The target is a glyoxalase/fosfomycin resistance/dioxygenase domain-containing protein from a Kiritimatiellaceae bacterium.

Target sequence: MKTMKKLSPMIPSTNMGMTKDFLVQSLGFSVVMDTPDYIITTIEGNDLHVVPSLSESPNEVSIYLEVYDVEEAWALYQRSHQKSDKVKPPFLQPYGMREFHVIIPYTNCLIFVGQKK

Starting nanobody, numbered sequentially rather than by an antibody scheme: QVQLQESGGGLVQPGGSLRLSCAASGLRFWVYAFGWFRQAPGKEREFVAMISNIGALTDYADSVKGRFTISRDNGKNTVYLQMDSLKPEDTAVYYCAADFPGGYGRYKPEDYDSWGQGTQVTVSS

Predicted structure:
């Protein structure tokens, strides 16, 4: 008997449109729903929701995006790269993941993009 | 960019203890890895300890392992180095350093973009 269908993070943004554009252009998400009060993006059946921030200082949150090929994900990011933040190419961690880290613009969300190695 | 200020250095006898603090100010303290380095007169800056952003993964130089403990308090934007069983060989200026992205394995000074001014630790009788 299954009791759970899906888990989808909801992240607050101070600029919904710009956050959406980053997810699409830099990380390869697609838009499922786009309204002033709620955005749903998806990549290969994994949803990320964007909601208006109730605060100028959104809460800290981290999201791990496990990918099949971190070098391909990195190449996509580099083609659309915004130079406002320091970002380093994928690096190996002791927990067995090769990953890179990016702040999602207009949020306080650190996204880890990684591949098991 | 994070800004760093060390404190807690001083003069201590062999076998004694000190706790160094590194106060960080700036955007998003929680995403940075931190390291402690030290420099004795006439020597190059050497790795002491590091702590990652996520999971608080730590590593230590062999010379301090078991005696020193690095920790962080994200609520106070502060990194600590607890130094126990101090030896004269630990005498140095201790520097706090920070790097984004906050991953594990940052052992070289070149891995860190931000540095404090240093605090002197002197171990002598």
């Amino acid at each position: 008997m299954k009791t759970m269908k899906k888990l989808s993070p909801m992240i607050p943004s101070t600029n919904m449109g710009m956050t959406k554009d980053f997810l699409v252009q830099s990380l390869g998400f697609s838009v499922v729903m786009d309204t002033p009060d709620y955005i749903i993006t998806t990549i290969e059946g994994n949803d990320l929701h964007v909601v208006p921030s109730l605060s100028e200082s959104p809460n800290e949150v981290s999201i791990y995006l496990e990918v099949y090929d971190v070098e391909e994900a990195w190449a996509l990011y580099q083609r659309s790269h915004q130079k406002s933040d320091k970002v380093k190419p994928p690096f190996l961690q002791p927990y067995g993941m090769r990953e890179f880290h990016v702040i999602i613009p207009y949020t306080n969300c650190l996204i880890f993009v990684g591949q098991k190695k | 960019q994070v800004q760093l200020q060390e404190s807690g250095g001083g003069l201590v006898q062999p076998g004694g203890s000190l706790r160094l603090s590194c106060a960080a100010s700036g955007l998003r303290f929680w995403v940075y890895a931190f390291g402690w380095f030290r420099q004795a007169p006439g020597k190059e800056r050497e790795f002491v300890a590091m702590i990652s952003n996520i999971g608080a993964l730590t590593d230590y130089a062999d010379s301090v392992k078991g005696r020193f403990t690095i920790s962080r308090d994200n609520g106070k934007n502060t990194v600590y180095l607890q130094m126990d069983s101090l030896k004269p060989e630990d005498t140095a200026v201790y520097y706090c350093a920070a790097d984004f992205p906050g991953g594990y394995g940052r052992y070289k000074p070149e891995d860190y973009d931000s540095w404090g001014q240093g605090t002197q630790v002197t171990v002598s009788s």

All structures here are computed, and the effect of each mutation is inferred from a prediction, not measured.

What does I54V do in the nanobody's CDR2 loop? The mutant comes out level with the starting design in the prediction, so that design remains the template on which mutations are made. Isoleucine rests against the target's F112, and valine, one carbon smaller, does the same. The extra carbon appears to add little to this hydrophobic contact.

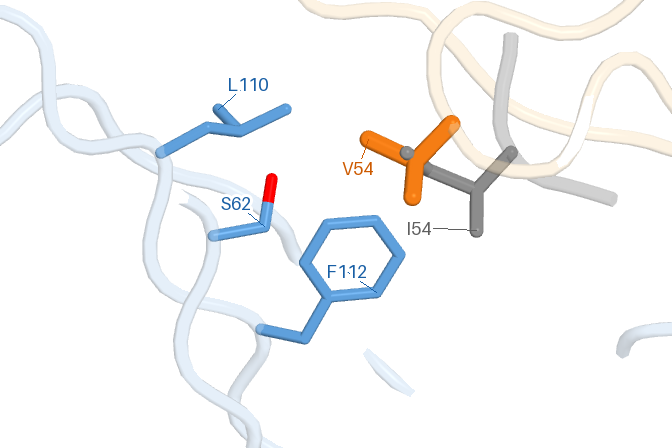
I54V beside target S62, L110 and F112, with the old side chain in gray, the new one in orange and the target's residues in blue. Throughout, dashed lines are the polar contacts of just the one model drawn; the description keeps to bonds found in a majority of the models.

How does P101L in CDR3 fare? It comes out ahead in the prediction and becomes the template. Proline lies against the target's H101, while leucine keeps that contact and reaches target V87 and I103 as well. A longer, branched hydrocarbon probably covers this largely nonpolar patch better.

Other binder residues adjust too: V31 meets target I103, I54 meets target L110, and N53 forms a hydrogen bond with target H101, while W30 loses its hydrogen bond to target E60. The benefit may therefore extend beyond the leucine itself.

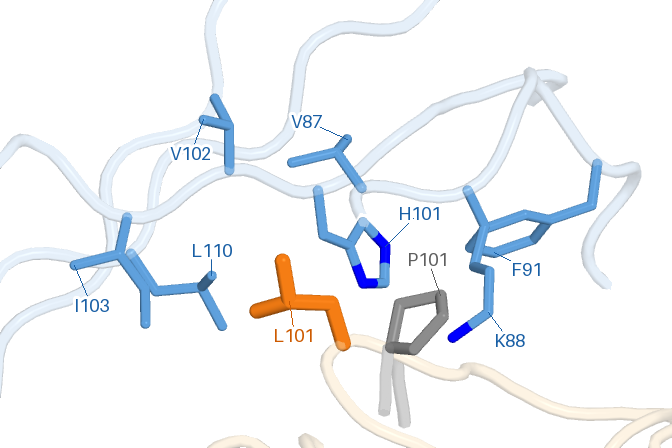
P101L among target V87, K88, F91, H101, V102, I103 and L110.

What happens with S52T, in CDR2? The prediction puts this mutant ahead, and T52 is carried forward with L101. Neither serine nor threonine makes steady contact with the target, and the hydrogen bond from binder N53 to target H101 disappears, so the contacts do not explain the gain. Threonine's branched side chain might help set the loop's shape, but that is conjecture.

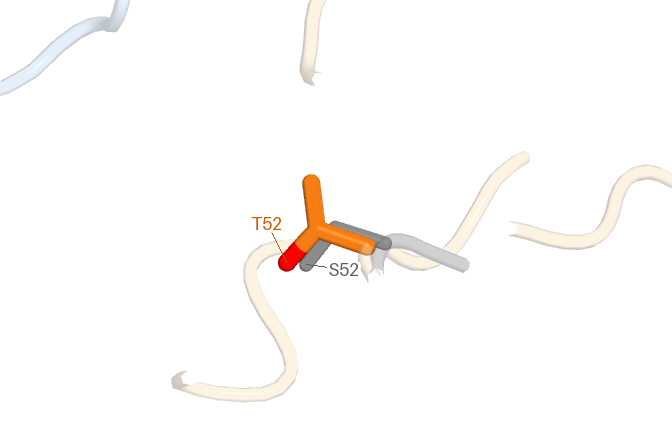
S52T, with no target residue close enough to be drawn.

What is the effect of I54P in the same loop? The result is about even, and the template keeps isoleucine. Proline's ring sits against target F112 as the old side chain did, although in CDR3 the binder's F100 loses touch with target K86. With isoleucine, valine and proline all serving, position 54 seems content with a modest nonpolar group of varying shape.

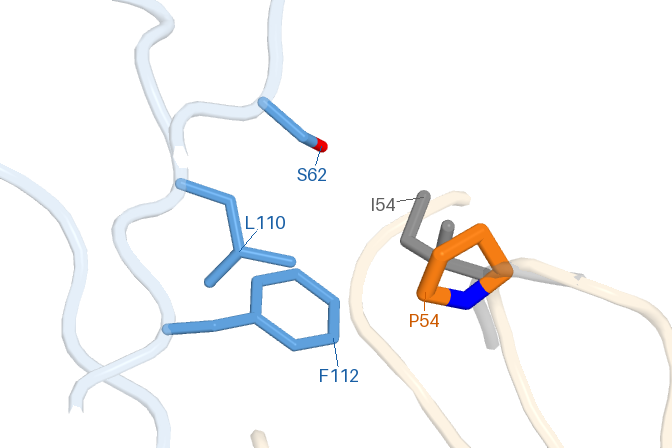
I54P near target S62, L110 and F112.

How does the design respond to F100N in CDR3? It falls far behind the template in the prediction. The binder's phenylalanine lies against target K86 and I103, and its backbone forms a hydrogen bond with target K88. With asparagine, the model finds no convincing placement for the nanobody, so there are no new contacts to compare. A small polar amide presumably cannot replace the broad ring, which suits both an isoleucine and the hydrocarbon stem of a lysine.

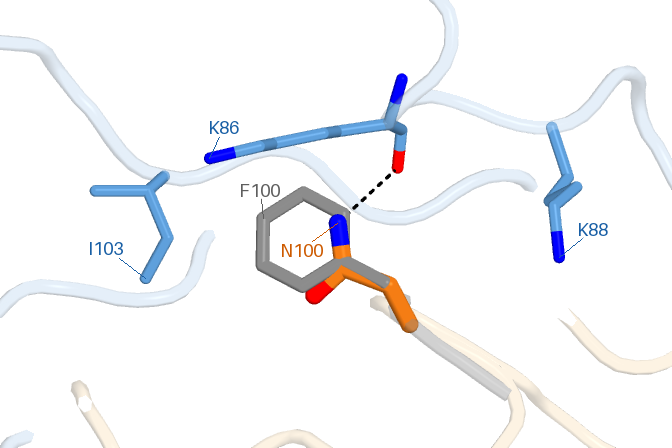
F100N with target K86, K88 and I103.

And F100Y, at the same position? This mutant finishes level with the template, which retains phenylalanine. Tyrosine preserves the contact with target K86 and the backbone hydrogen bond to target K88, though it no longer leans on target I103. Set beside the asparagine result, this suggests that the aromatic ring is what matters, and that an added hydroxyl is tolerated without bringing any advantage.

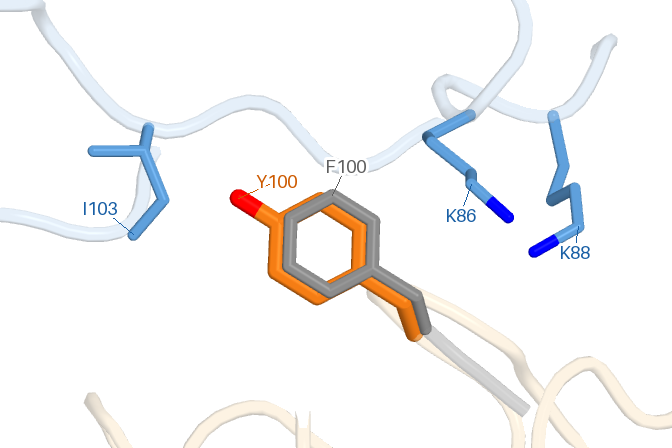
F100Y alongside target K86, K88 and I103.

What comes of W30S in CDR1? It comes out behind in the prediction and is dropped. In the template, tryptophan spreads over target E60, N108 and L110 and makes a hydrogen bond to N108. Serine offers only a hydrogen bond to E60. The binder's R28 picks up contact with target N108, including a hydrogen bond to its backbone, but these polar links apparently cannot make up for the surface that the large ring covered.

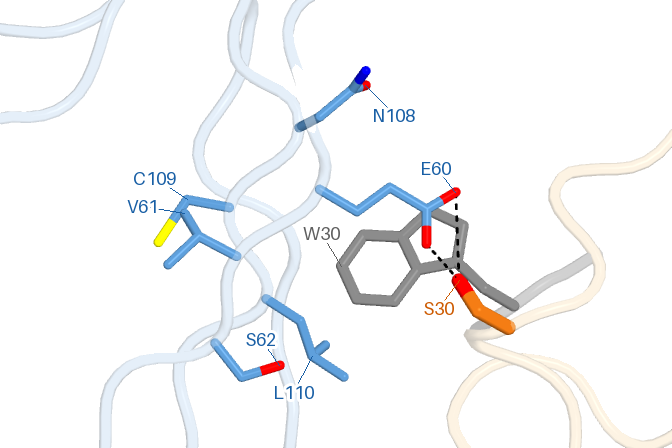
W30S near target E60, V61, S62, N108 and L110.

Where does L101M leave the design? Behind the template in the prediction, so leucine stays in CDR3. In this template, leucine sits against target V87 and I103, and methionine touches those along with target H101, V102 and L110. Meanwhile, the binder's R106 settles against target K88, and its F100 loses contact with target I103.

Touching more of the target is evidently no guarantee of a better prediction. Leucine's compact, branched shape may fit the patch better than a long, flexible chain that could unsettle its neighbors.

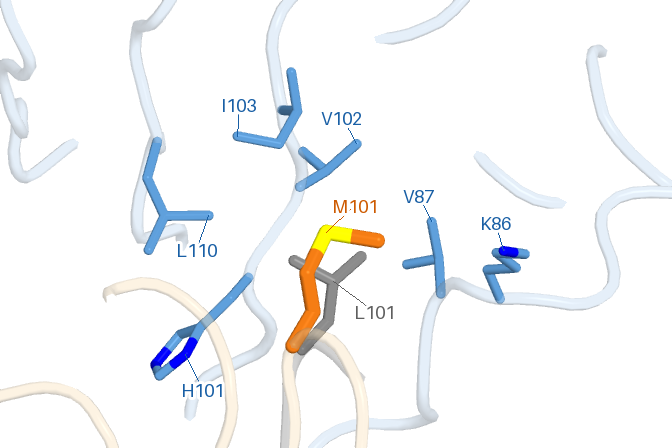
L101M among target K86, V87, H101, V102, I103 and L110.

What does G55I do in CDR2? The mutant moves ahead in the prediction, and I55 joins T52 and L101 in the template. Glycine has no side chain and makes no lasting contact, whereas isoleucine lies against the ring of target Y95, a loop residue that the binder's L57 also meets. This added hydrophobic contact is the likely source of the gain, which comes even though binder W30 loses its hydrogen bond to target N108.

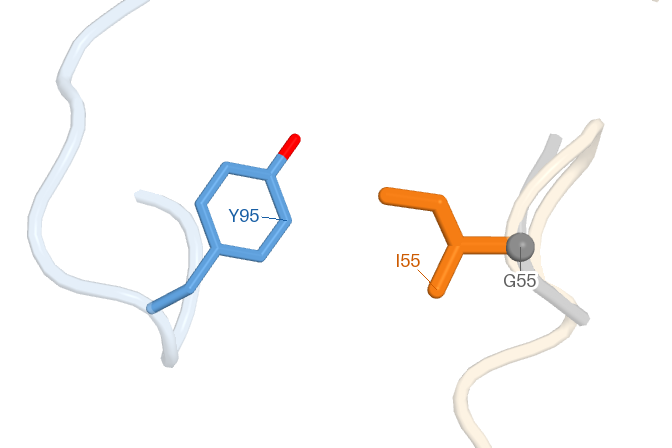
G55I next to target Y95.

How does R28L in CDR1 compare? The prediction has it roughly tied with the template, and arginine is kept. Arginine rests on target I103 and donates a hydrogen bond to the backbone of target T107. Leucine keeps the first interaction and cannot make the second. Either the useful part of arginine here is its hydrocarbon stem, or leucine's nonpolar contact offsets the missing bond.

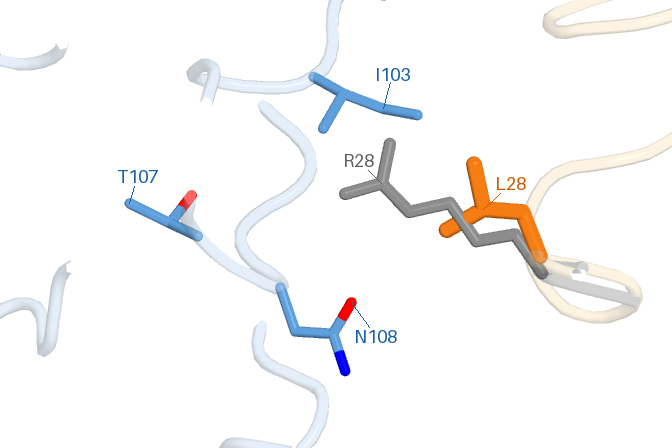
R28L with target I103, T107 and N108.

What follows from G103E in CDR3? This mutant comes out behind in the prediction and is set aside. The binder's glycine only grazes target F91 and Q93. Glutamate presses against F91, but the backbone hydrogen bond from binder Y104 to target Q93 is lost, as is the salt bridge between binder D113 and target K88. A charged side chain is a poor partner for a phenyl ring, and making room for it may shift the loop away from its other contacts.

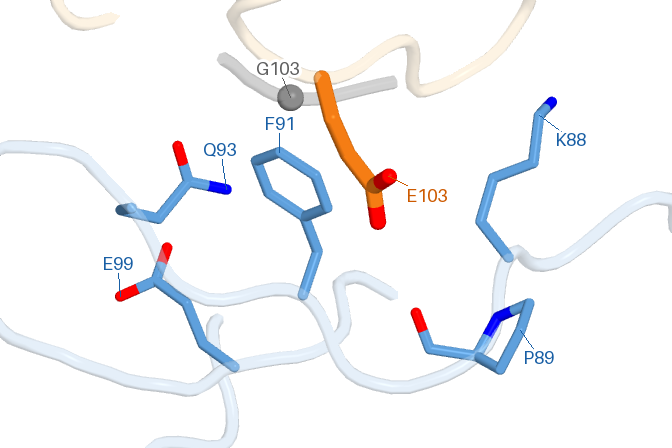
G103E near target K88, P89, F91, Q93 and E99.

What about I55Y in CDR2? It comes out neither ahead nor behind in the prediction, so isoleucine remains. Tyrosine keeps isoleucine's contact with target Y95 and extends to target F112, with no evident benefit from the longer reach. Covering Y95 seems to be the useful job at this position, and either an aliphatic or an aromatic side chain can do it.

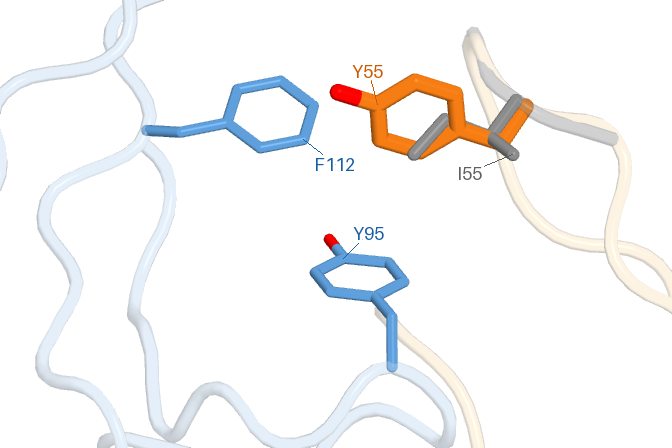
I55Y with target Y95 and F112.

How does G102Y in CDR3 turn out? The prediction places it far behind, and the template keeps glycine. That glycine just brushes target F91 and H101, while tyrosine lies against target K88 and F91 and forms a hydrogen bond with the backbone of target P89. These new contacts look reasonable and do not account for the loss. The loop may need glycine's small size or backbone freedom to sit close to the target, as it may at neighboring binder position 103.

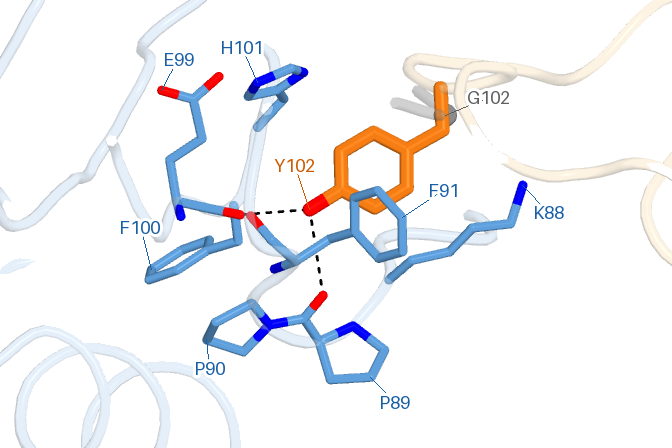
G102Y among target K88, P89, P90, F91, E99 and H101.

What is the result of W30L in CDR1? The mutant trails far behind in the prediction and is not kept. In the current template, tryptophan spans target E60, V61, N108 and L110, but leucine reaches only E60. Elsewhere, binder N53 gains a hydrogen bond to target H101 and binder I55 meets target F112, while binder F100 leaves target K86. Since serine and leucine both lose ground, the position appears to need tryptophan's broad, flat ring, and hydrophobicity alone is not enough.

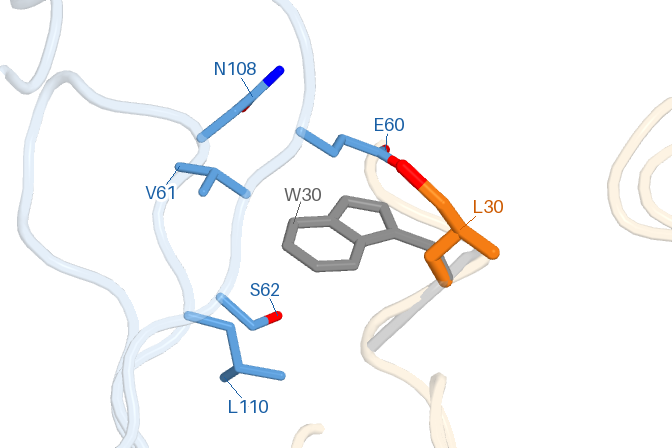
W30L beside target E60, V61, S62, N108 and L110.

What does R106Y do in CDR3? It lands behind the template in the prediction, so arginine stays. The arginine sits near target K88, one positive charge beside another, and tyrosine removes that pairing and rests on target F91. Both changes would ordinarily seem helpful, so the contacts leave the outcome unexplained. Arginine might support the loop's own conformation in a way that tyrosine does not.

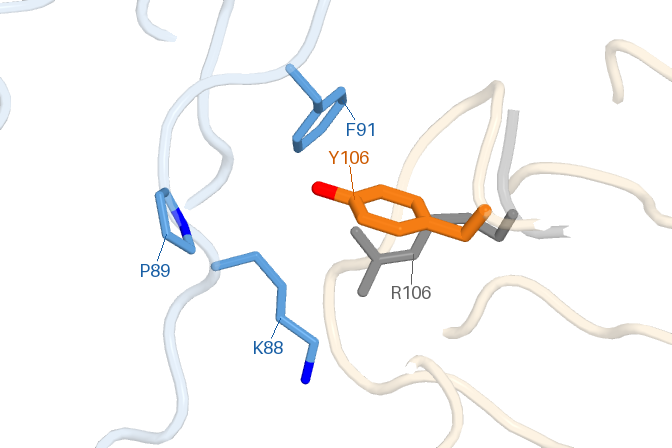
R106Y with target K88, P89 and F91.

How does D113E fare, near the end of CDR3? The mutant runs about even with the template, which keeps aspartate. Both acids form a salt bridge with target K88. The lysine's flexible side chain can probably accommodate the extra carbon of glutamate, so the exact reach of the negative charge seems unimportant.

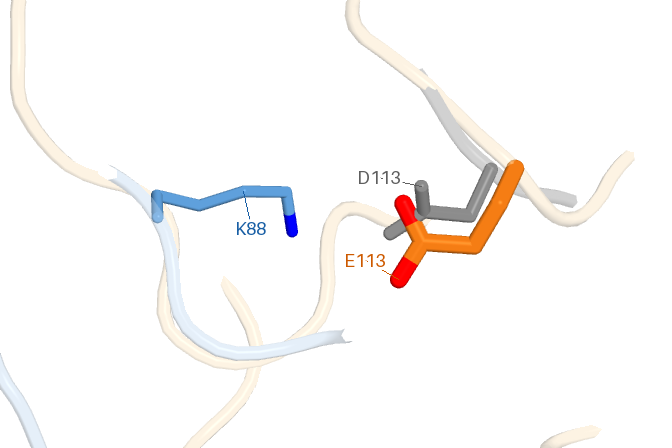
D113E and target K88.

What happens with A33S in CDR1? The prediction shows essentially no change, and alanine is retained. Neither residue has steady contact with the target, so the added hydroxyl finds no partner across the interface and appears to disturb little.

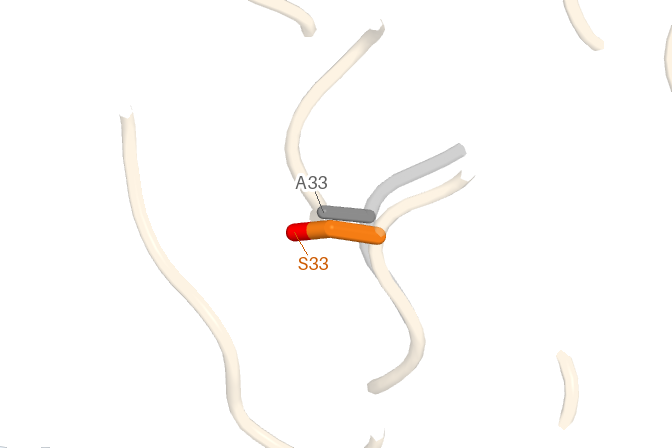
A33S, with no target residue near enough to be shown.

Which design is best overall? The one carrying S52T/G55I/P101L, which comes out far ahead of the starting nanobody in the prediction. Its modelled interface carries moderate confidence, and whether it really binds is unknown.

Final sequence: QVQLQESGGGLVQPGGSLRLSCAASGLRFWVYAFGWFRQAPGKEREFVAMITNIIALTDYADSVKGRFTISRDNGKNTVYLQMDSLKPEDTAVYYCAADFLGGYGRYKPEDYDSWGQGTQVTVSS

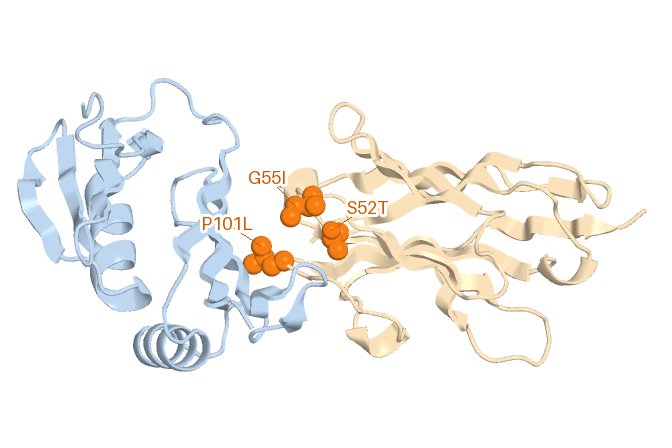
The whole final complex, with the target in pale blue, the binder in pale orange and the side chains that differ from the start as orange spheres.

What does this target want from a binder? The predictions favor well-fitted nonpolar side chains over its strands and adjoining loops. Binder positions 30 and 100 appear to carry much of the interface: tryptophan at 30 across target E60, V61, N108 and L110, and phenylalanine or tyrosine at 100 against target K86. At binder position 101, leucine is preferred to proline or methionine for target V87, H101 and I103. In CDR2, the predictions favor isoleucine or tyrosine at 55 to cover target Y95, a modest nonpolar residue at 54 against target F112, and threonine at 52 for reasons that remain unclear.

Around these, the modelled binder's D99 and D113 pair with target K88, and glutamate serves equally well at 113. The backbone of binder Y104 bonds to target Q93, while binder position 28 accepts arginine or leucine against target I103.

The predictions argue against shrinking the aromatic residues at binder positions 30 and 100, putting large side chains in place of the glycines at 102 and 103, or trading R106 for tyrosine. Each mutant that adds packing against target F91 comes out behind, so extra contact is worth judging by how the whole interface responds.